The starting design is a helical minibinder of 71 residues, and modelling finds no reliable way to seat it on its target, a DUF6980 domain-containing protein. The target sequence may cover just one domain of that protein. All structures and binding effects described here are computed, and none has been measured.

Target sequence: MNCEQFKRSYNKFDGAANVIHWKDIETPEYASYSDHMQDCHACRDWFQTEQVKDWKIDASAYPCIHMAYHANYRCASHQDAWECPSSLIVYVDQYDEYGIPIRDGGTSYWKIDCCPWCGNALPQSKRELWLQKLRALGHDPMNHYDKIPAEYKSAKWYKDNHFPDLRLV

Starting design: SKFRHFMKVRALLKVALHMFKQGEDITELAEKLAKVSPSVSAEELLSLKTVEEVKKYVSEAIEKARHVLFQ

Predicted complex (target, then binder):
Amino acid sequence: MNCEQFKRSYNKFDGAANVIHWKDIETPEYASYSDHMQDCHACRDWFQTEQVKDWKIDASAYPCIHMAYHANYRCASHQDAWECPSSLIVYVDQYDEYGIPIRDGGTSYWKIDCCPWCGNALPQSKRELWLQKLRALGHDPMNHYDKIPAEYKSAKWYKDNHFPDLRLV
Amino acid sequence: SKFRHFMKVRALLKVALHMFKQGEDITELAEKLAKVSPSVSAEELLSLKTVEEVKKYVSEAIEKARHVLFQ
């Protein structure tokens, strides 16, 4: 199967508008489609681009297509990345950081600084800035996390232009 | 290839969930899945009563099938 044949087969097997019959998976075409996806990096990137489009996610808001795809991947039965075993990447919006989830039953993860697929730099974590701003406001988030302002428990604290500058002492 | 086998098992499991959501009989597909994947029991899959139970089963079976790629 060449790249053009792969892209045509995508519309049949993984396209948003098509419902595949399970007997179509037993075919040589599906086998060749699977082999091409394993062997061709360009077609895997194209596949992820098409999936992200079908999910109605703006890929330009992400450091690369791999983060757009993997951070938003959800299996059919889970909407939470921490509960979905097939999700390889979590995005932690509170600190603007990406991680590899540690599957320990909680929300532990190993923060990453570069994409493991393309090497593109990921955002610098806002965790130190988060700590500095909360301490400047008189909070102790390491010991009293439950008492911090609610906007600091999501991306709101750095996406809200009304937050004070870090220059506080 | 182990990747080809994983892709087939994953695709069959996703179709089983879709058929279950539509109220279609999944007996033949469940038996097929059990023959090609040690991560699937036809008896367990066919015993499930709700979409949420089938979703969870399918997700776990896919993860088990993924681990076979690394053996």
């Amino acid at each position: 199967m060449n790249c053009e044949q792969f892209k045509r087969s995508y519309n049949k097997f993984d396209g948003a508008a098509n419902v595949i019959h399970w007997k179509d998976i037993e075919t040589p075409e599906y086998a060749s489609y699977s082999d091409h996806m394993q062997d061709c990096h360009a077609c895997r990137d194209w596949f992820q681009t098409e999936q992200v489009k079908d999910w109605k996610i703006d890929a330009s808001a992400y450091p690369c297509i791999h983060m757009a795809y993997h951070a938003n991947y959800r299996c059919a039965s889970h909407q939470d990345a921490w509960e979905c075993p097939s999700s390889l990447i979590v995005y932690v919006d509170q600190y603007d950081e990406y991680g590899i989830p540690i599957r320990d039953g909680g929300t532990s993860y190993w923060k990453i600084d570069c994409c493991p697929w393309c090497g593109n730099a990921l955002p610098q974590s806002k965790r130190e800035l988060w700590l500095q701003k909360l301490r400047a406001l008189g909070h102790d988030p390491m010991n009293h996390y439950d008492k911090i302002p609610a906007e600091y428990k999501s991306a709101k604290w750095y996406k809200d232009n009304h937050f004070p500058d870090l220059r506080l002492v | 290839s182990k990747f080809r086998h994983f892709m087939k098992v994953r695709a069959l499991l996703k179709v089983a969930l879709h058929m279950f959501k539509q109220g279609e009989d999944i007996t033949e597909l469940a038996e097929k899945l059990a023959k090609v994947s040690p991560s699937v029991s036809a008896e367990e899959l066919l015993s499930l009563k709700t979409v949420e139970e089938v979703k969870k089963y399918v997700s776990e079976a896919i993860e088990k099938a993924r681990h076979v790629l690394f053996q």

Each trial edits the parent sequence, meaning the best design so far, and is compared with it. Edits always refer to the binder.

Trial 1 is R4E, which reverses the charge of Arg4 in the binder's first helix. With the parent sequence unplaced, the arginine has no known partner. Predicted binding is weaker, and the variant is no easier to place. Losing the positive charge or adding a negative one may be the cost, but there are no contacts to judge by.

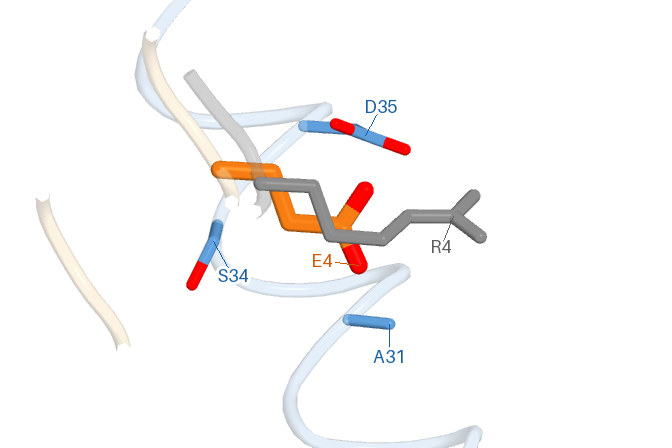
R4E beside the target's Ala31, Ser34 and Asp35, with the old side chain in gray, the new one in orange and target residues in blue. Throughout, dashed lines are the polar contacts of just the one model drawn; a bond that most other predictions lack is treated as absent in the text.

Trial 2, R4W+I62H, puts a large aromatic ring at the same position and replaces the hydrophobic Ile62, in the fourth helix, with a more polar histidine. Neither old residue has an established contact. The pair weakens predicted binding. The binder still has no dependable position, and either edit could be responsible.

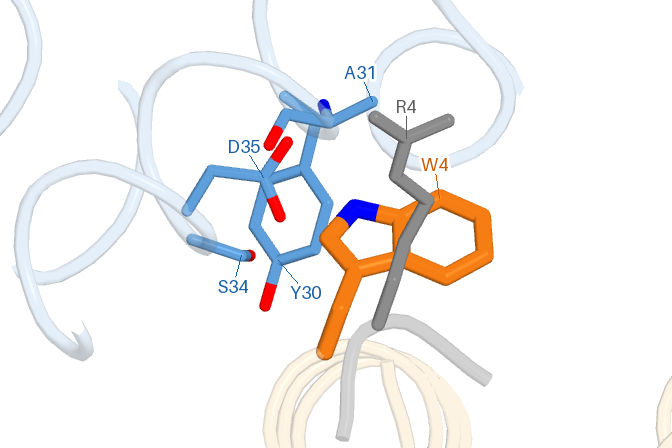
R4W with the target's Tyr30, Ala31, Ser34 and Asp35.

In trial 3, R4P+R10L removes two arginines from the first helix, both without assigned partners. The result is weaker predicted binding, again with no settled arrangement. Proline lacks a backbone NH and can disturb a helix, and the binder also loses positive charge, so several explanations remain open.

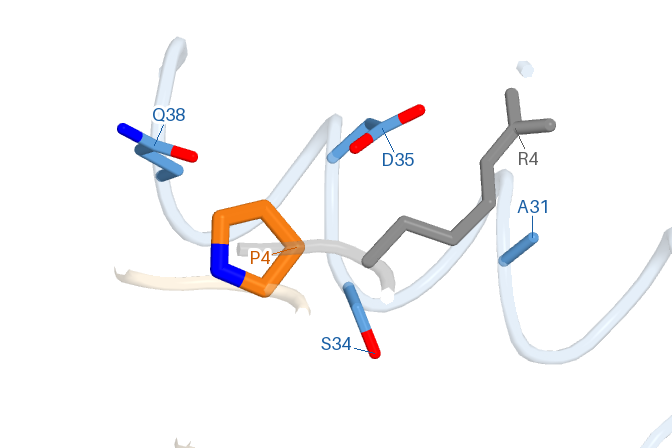
R4P with the target's Ala31, Ser34, Asp35 and Gln38.

Trial 4 tests R4Y alone, offering a ring with a hydroxyl group in place of the arginine, whose contacts are still unknown. Binding is predicted to be weaker, and the placement stays uncertain. Every variant lacking Arg4 has now fallen behind, which suggests that the arginine itself supplies something useful.

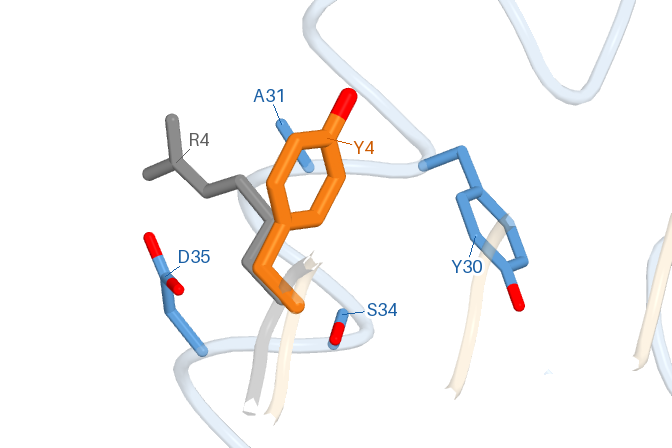
R4Y with the target's Tyr30, Ala31, Ser34 and Asp35.

Trial 5 moves one residue along with F3Y, adding a hydroxyl to the binder's Phe3, which likewise has no defined partner. Predicted binding comes out weaker. No trustworthy complex emerges to explain this, though a polar tip could be costly if the ring needs to be buried.

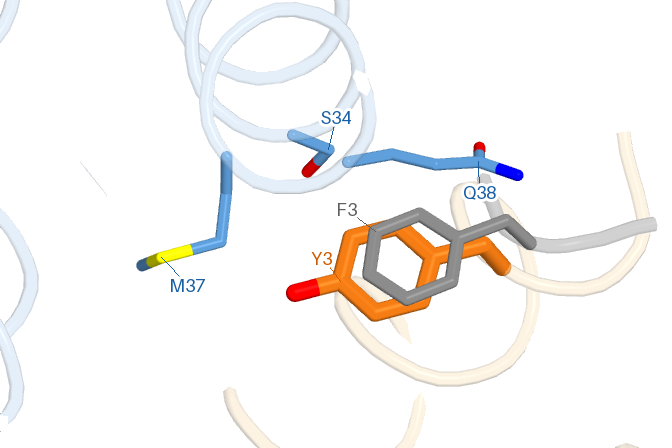
F3Y with the target's Ser34, Met37 and Gln38.

Trial 6 is K32R, in the binder's second helix. Lys32 has no contacts that can be assigned, and the edit keeps its positive charge. Predicted binding is stronger, and this variant becomes the parent sequence. The binder now takes up a defined position, with Arg32 lying against the target's Trp22 and Glu26 and forming a salt bridge to the glutamate. Arginine's flat guanidinium group can rest on an aromatic ring while donating hydrogen bonds to a carboxylate, which probably suits this pair of residues better than lysine's compact amine does.

The model also shows the binder's Arg4 in a salt bridge with the target's Asp35. None of the earlier replacements could make that pairing, a plausible reason in hindsight for their weaker predicted binding.

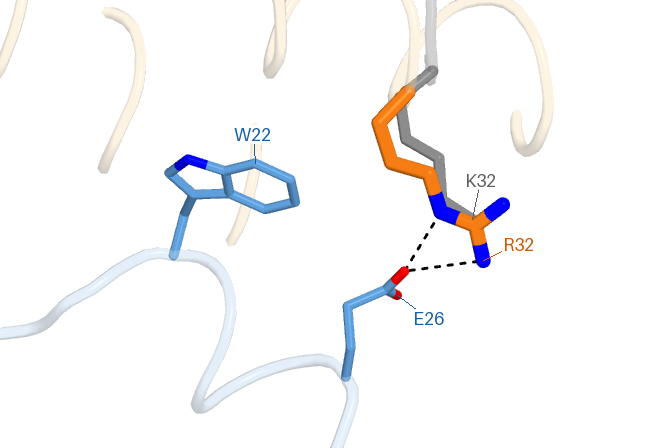
K32R with the target's Trp22 and Glu26.

Trial 7 combines F3L+S59F. In the parent sequence, Phe3 rests on the target's Gln38, while Ser59 in the fourth helix only grazes the target loop from Cys75 to His78. Predicted binding weakens, and the binder can no longer be placed with confidence. Leucine may be a poor substitute for the flat ring at position 3, or phenylalanine may sit badly against the loop; the trial does not separate the two.

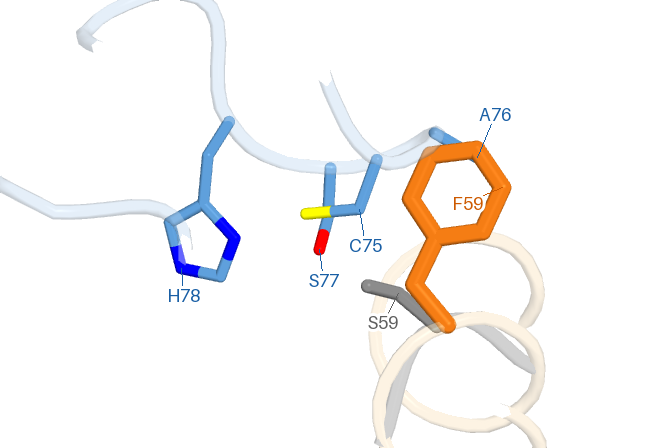
S59F with the target's Cys75, Ala76, Ser77 and His78, the variant being overlaid on the parent sequence's pose.

Trial 8, S59W+E63M, makes two fourth-helix positions more hydrophobic. Ser59 is the residue that skims the target loop, and Glu63 lies against the target's Pro85. Predicted binding is about the same, so the parent sequence stays. Trp59 meets the target's Cys75 and Pro85, and Met63 its Pro85 and Ser86, but the added packing brings no net gain. Since position 59 can hold a tryptophan here, bulk alone seems an unlikely explanation for the previous trial.

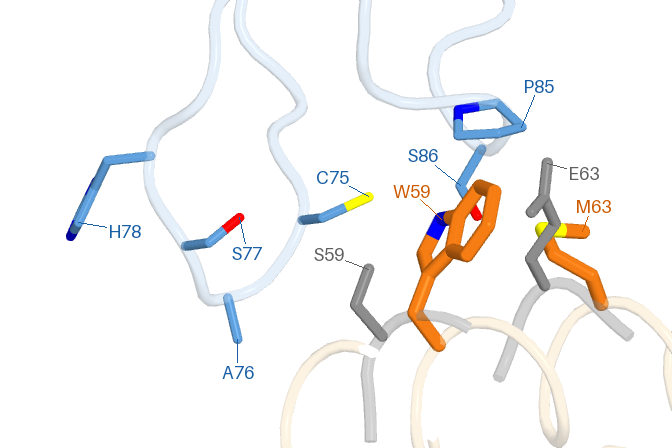
S59W+E63M with the target's Cys75, Ala76, Ser77, His78, Pro85 and Ser86.

Trial 9 is F3N+V15L, both in the first helix. Phe3 contacts the target's Gln38, and Val15 sits against its Trp22. Predicted binding is far weaker, and the defined placement is lost. Asparagine gives up the aromatic surface at position 3, while the longer leucine may crowd the target's tryptophan. Neither edit is isolated, although every variant that replaces Phe3 has weaker predicted binding.

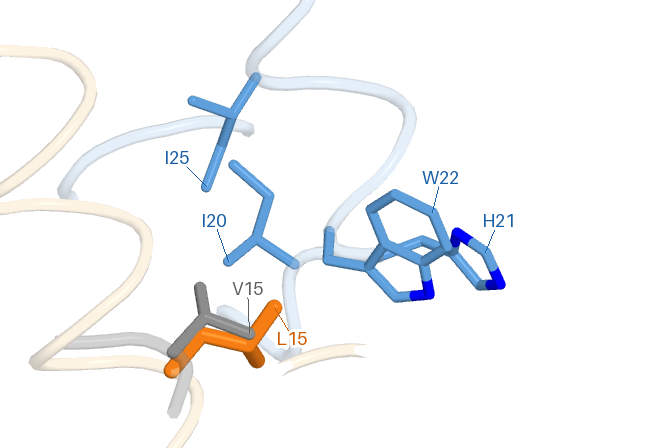
V15L with the target's Ile20, His21, Trp22 and Ile25.

In trial 10, R4M+M7H changes neighbouring turns of the first helix. Arg4 lies on the target's Ala31 and pairs with its Asp35. Met7 packs against the target's Ser34 and Met37, and its backbone is hydrogen-bonded to the target's Tyr30. The variant has weaker predicted binding. It cannot be positioned reliably either. Methionine cannot keep the salt bridge, in line with the other edits at position 4, and a rigid, polar histidine may fit poorly where the flexible Met7 lay.

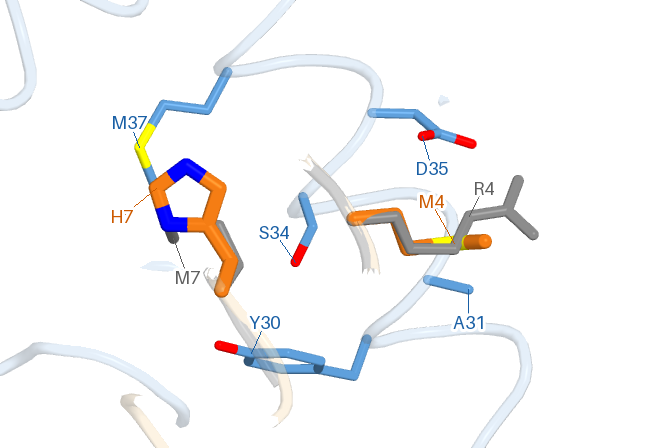
R4M+M7H with the target's Tyr30, Ala31, Ser34, Asp35 and Met37.

Trial 11 pairs L17I+E63S. Leu17, in the first helix, just brushes the target's Ala76, and Glu63 rests on its Pro85. There is little change in predicted binding, and neither edit is kept. Ile17 makes no lasting contact, and the short Ser63 hardly reaches the proline. The original contacts at these positions appear to contribute little.

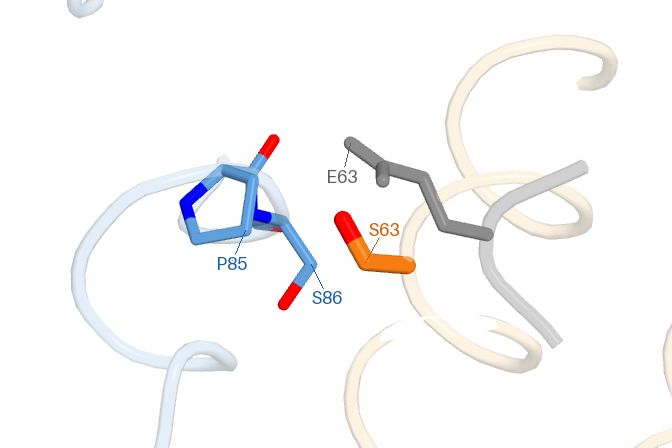
E63S with the target's Pro85 and Ser86.

Trial 12, K56Q, removes a positive charge from the fourth helix, where Lys56 makes only glancing contact with the target's Ser77. Predicted binding is essentially unchanged, and the parent sequence is retained. Gln56 has no persistent partner, as expected of a position at the rim of the interface.

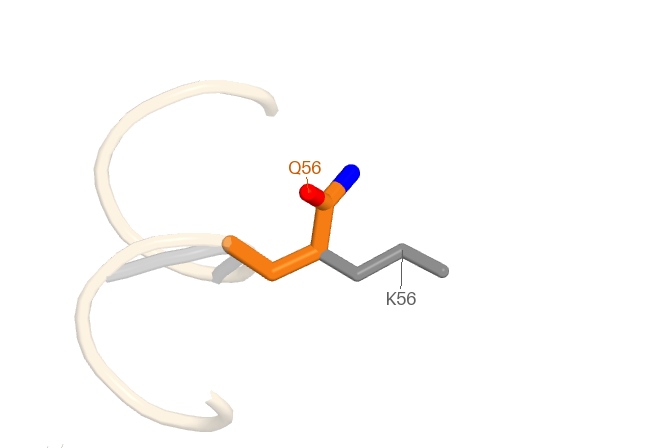
K56Q, with the old binder overlaid on the new pose and no target residue near enough to draw.

Trial 13 is H18K+E63H. His18, in the binder's first helix, has no steady contact with the target, and Glu63 still lies on the target's Pro85. Predicted binding becomes far stronger, and both edits pass into the parent sequence. The binder's Lys18 donates a hydrogen bond to the backbone of the target's Asn18. His63 keeps the packing on Pro85, and the binder's unedited Arg66 gains a hydrogen bond to the target's Ser86.

Lysine's reach probably allows a contact that histidine could not make, and a ring at position 63 may pack well on proline. Simply removing the glutamate's charge seems insufficient, since the variants with methionine or serine there brought no gain. How the benefit divides between the two edits is unknown.

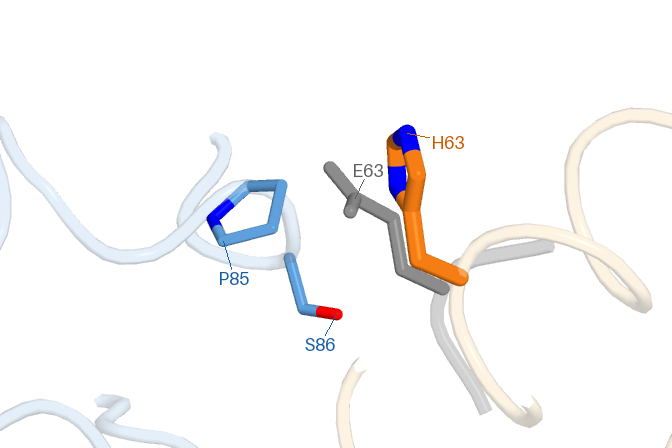
E63H with the target's Pro85 and Ser86.

Trial 14 applies L12N+E28R. Leu12, in the first helix, packs against the target's Trp22 and Ile25. Glu28, in the second, also touches Trp22 and forms a salt bridge with the target's Lys23. Predicted binding is weaker with these edits. Asn12 retains only Ile25, Arg28 has no stable partner, and the binder's Val15, Met19 and Leu29 all lose their hold on Trp22.

New contacts do appear: the binder's Arg10 and Lys14 pair with the target's Asp14, and the binder's Met7 meets the target's Tyr30. They apparently cannot compensate for the loss of the pocket around the tryptophan, which a polar residue at position 12 and a positive charge facing Lys23 could each disturb.

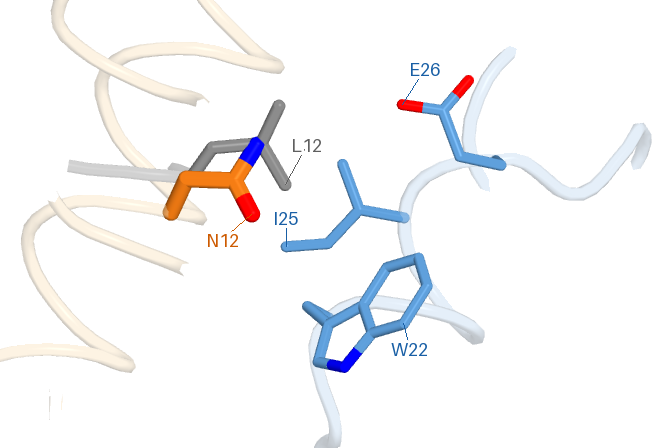
L12N with the target's Trp22, Ile25 and Glu26.

Trial 15, F6A+V68I, trims Phe6 in the first helix and slightly enlarges Val68 in the fourth. Neither is in regular contact with the target. The pair gives far stronger predicted binding and is carried forward. Ala6 and Ile68 do not engage the target either, so their own contacts cannot explain the result. Elsewhere, the binder's Met7 gains packing on the target's Tyr30, His63 reaches the target's Cys75, and Arg66 moves its hydrogen bond from the target's Ser86 to the backbone of Pro85. The edits may alter how the binder's helices settle together, and thus how they meet the target.

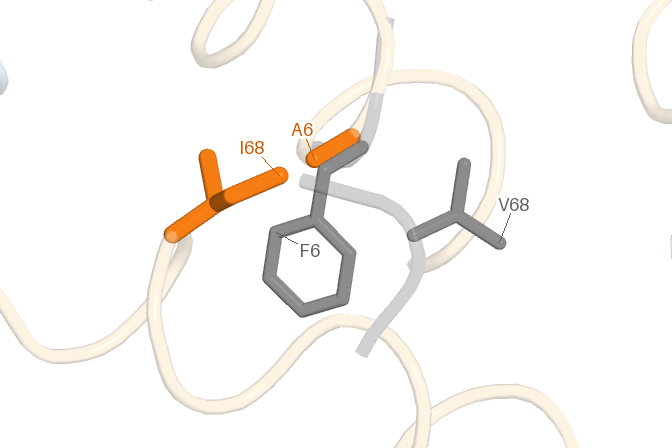
F6A+V68I, with no target residue close enough to be shown.

Trial 16 introduces two phenylalanines with L17F+R32F. Leu17 lightly touches the target's Ala76, and Arg32 lies on the target's Trp22 and Glu26, with a salt bridge to the latter. Predicted binding is far weaker. Phe17 finds no steady partner, while Phe32 keeps the packing but cannot form the salt bridge. The binder's Met7 picks up the target's Tyr33, but the fourth helix loosens: Ser59 and His63 leave the target's Cys75, and Arg66 loses its bond to the backbone of Pro85. Position 32 probably needs both a flat surface and a positive charge, which would explain why arginine fares better than lysine or phenylalanine, though L17F may share the blame.

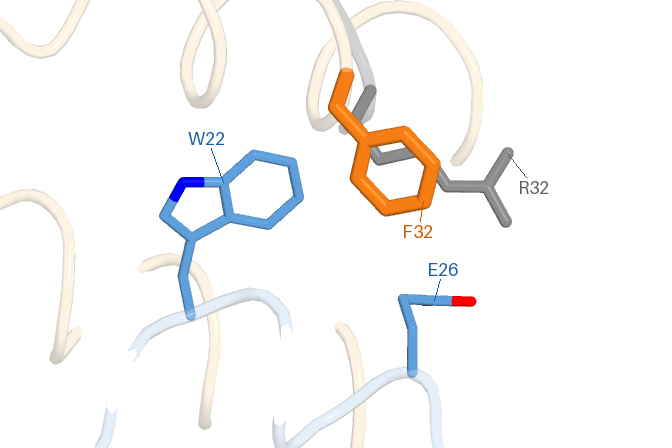
R32F with the target's Trp22 and Glu26.

The best design overall comes from trial 15 and carries F6A+H18K+K32R+E63H+V68I. Its predicted binding is far stronger than that of the starting design, and its interface is modelled with confidence.

Final design: SKFRHAMKVRALLKVALKMFKQGEDITELAERLAKVSPSVSAEELLSLKTVEEVKKYVSEAIHKARHILFQ

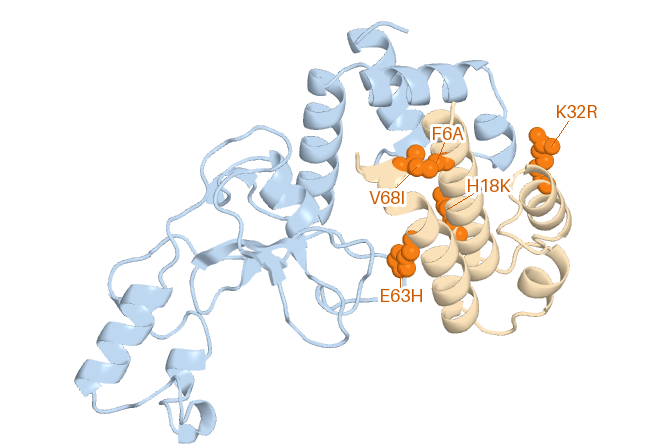
The whole final complex, with the target in pale blue, the binder in pale orange and side chains that differ from the start as orange spheres.

The predictions favor a binder that encloses the target's Trp22 and neighbouring Ile20 and Ile25 in nonpolar side chains, here Ala11, Leu12, Val15, Met19 and Leu29. Complementary charges border this patch: binder Glu28 for target Lys23, and binder Lys8 and Arg32 for target Glu26. Arginine at position 32 is the one gain traced to a single edit. A long hydrogen-bond donor at binder position 18 reaches the backbone of the target's Asn18.

Along the target helix from Tyr30 to Gln38, the models prefer phenylalanine at binder position 3, arginine at 4 to pair with the target's Asp35, and a flexible, nonpolar methionine at 7. On the fourth helix, the binder's Ser59, His63 and Arg66 combine packing with hydrogen bonds to the target's Ser77, Ser86 and Pro85 backbone, respectively. The binder's Lys55 rests on the target's Ala76, and Phe70 lies against the target's Tyr69, His70, Tyr73 and Leu88, though neither is tested by an edit. Away from the interface, alanine at 6 and isoleucine at 68 are favored as a pair.

The predictions argue against replacing the binder's Phe3 or Arg4, breaking the salt bridges to the target's Lys23 and Glu26, or making the pocket around its Trp22 more polar or more crowded, although much of this evidence comes from paired edits. Added hydrophobic bulk at binder positions 59 and 63 brings no predicted benefit.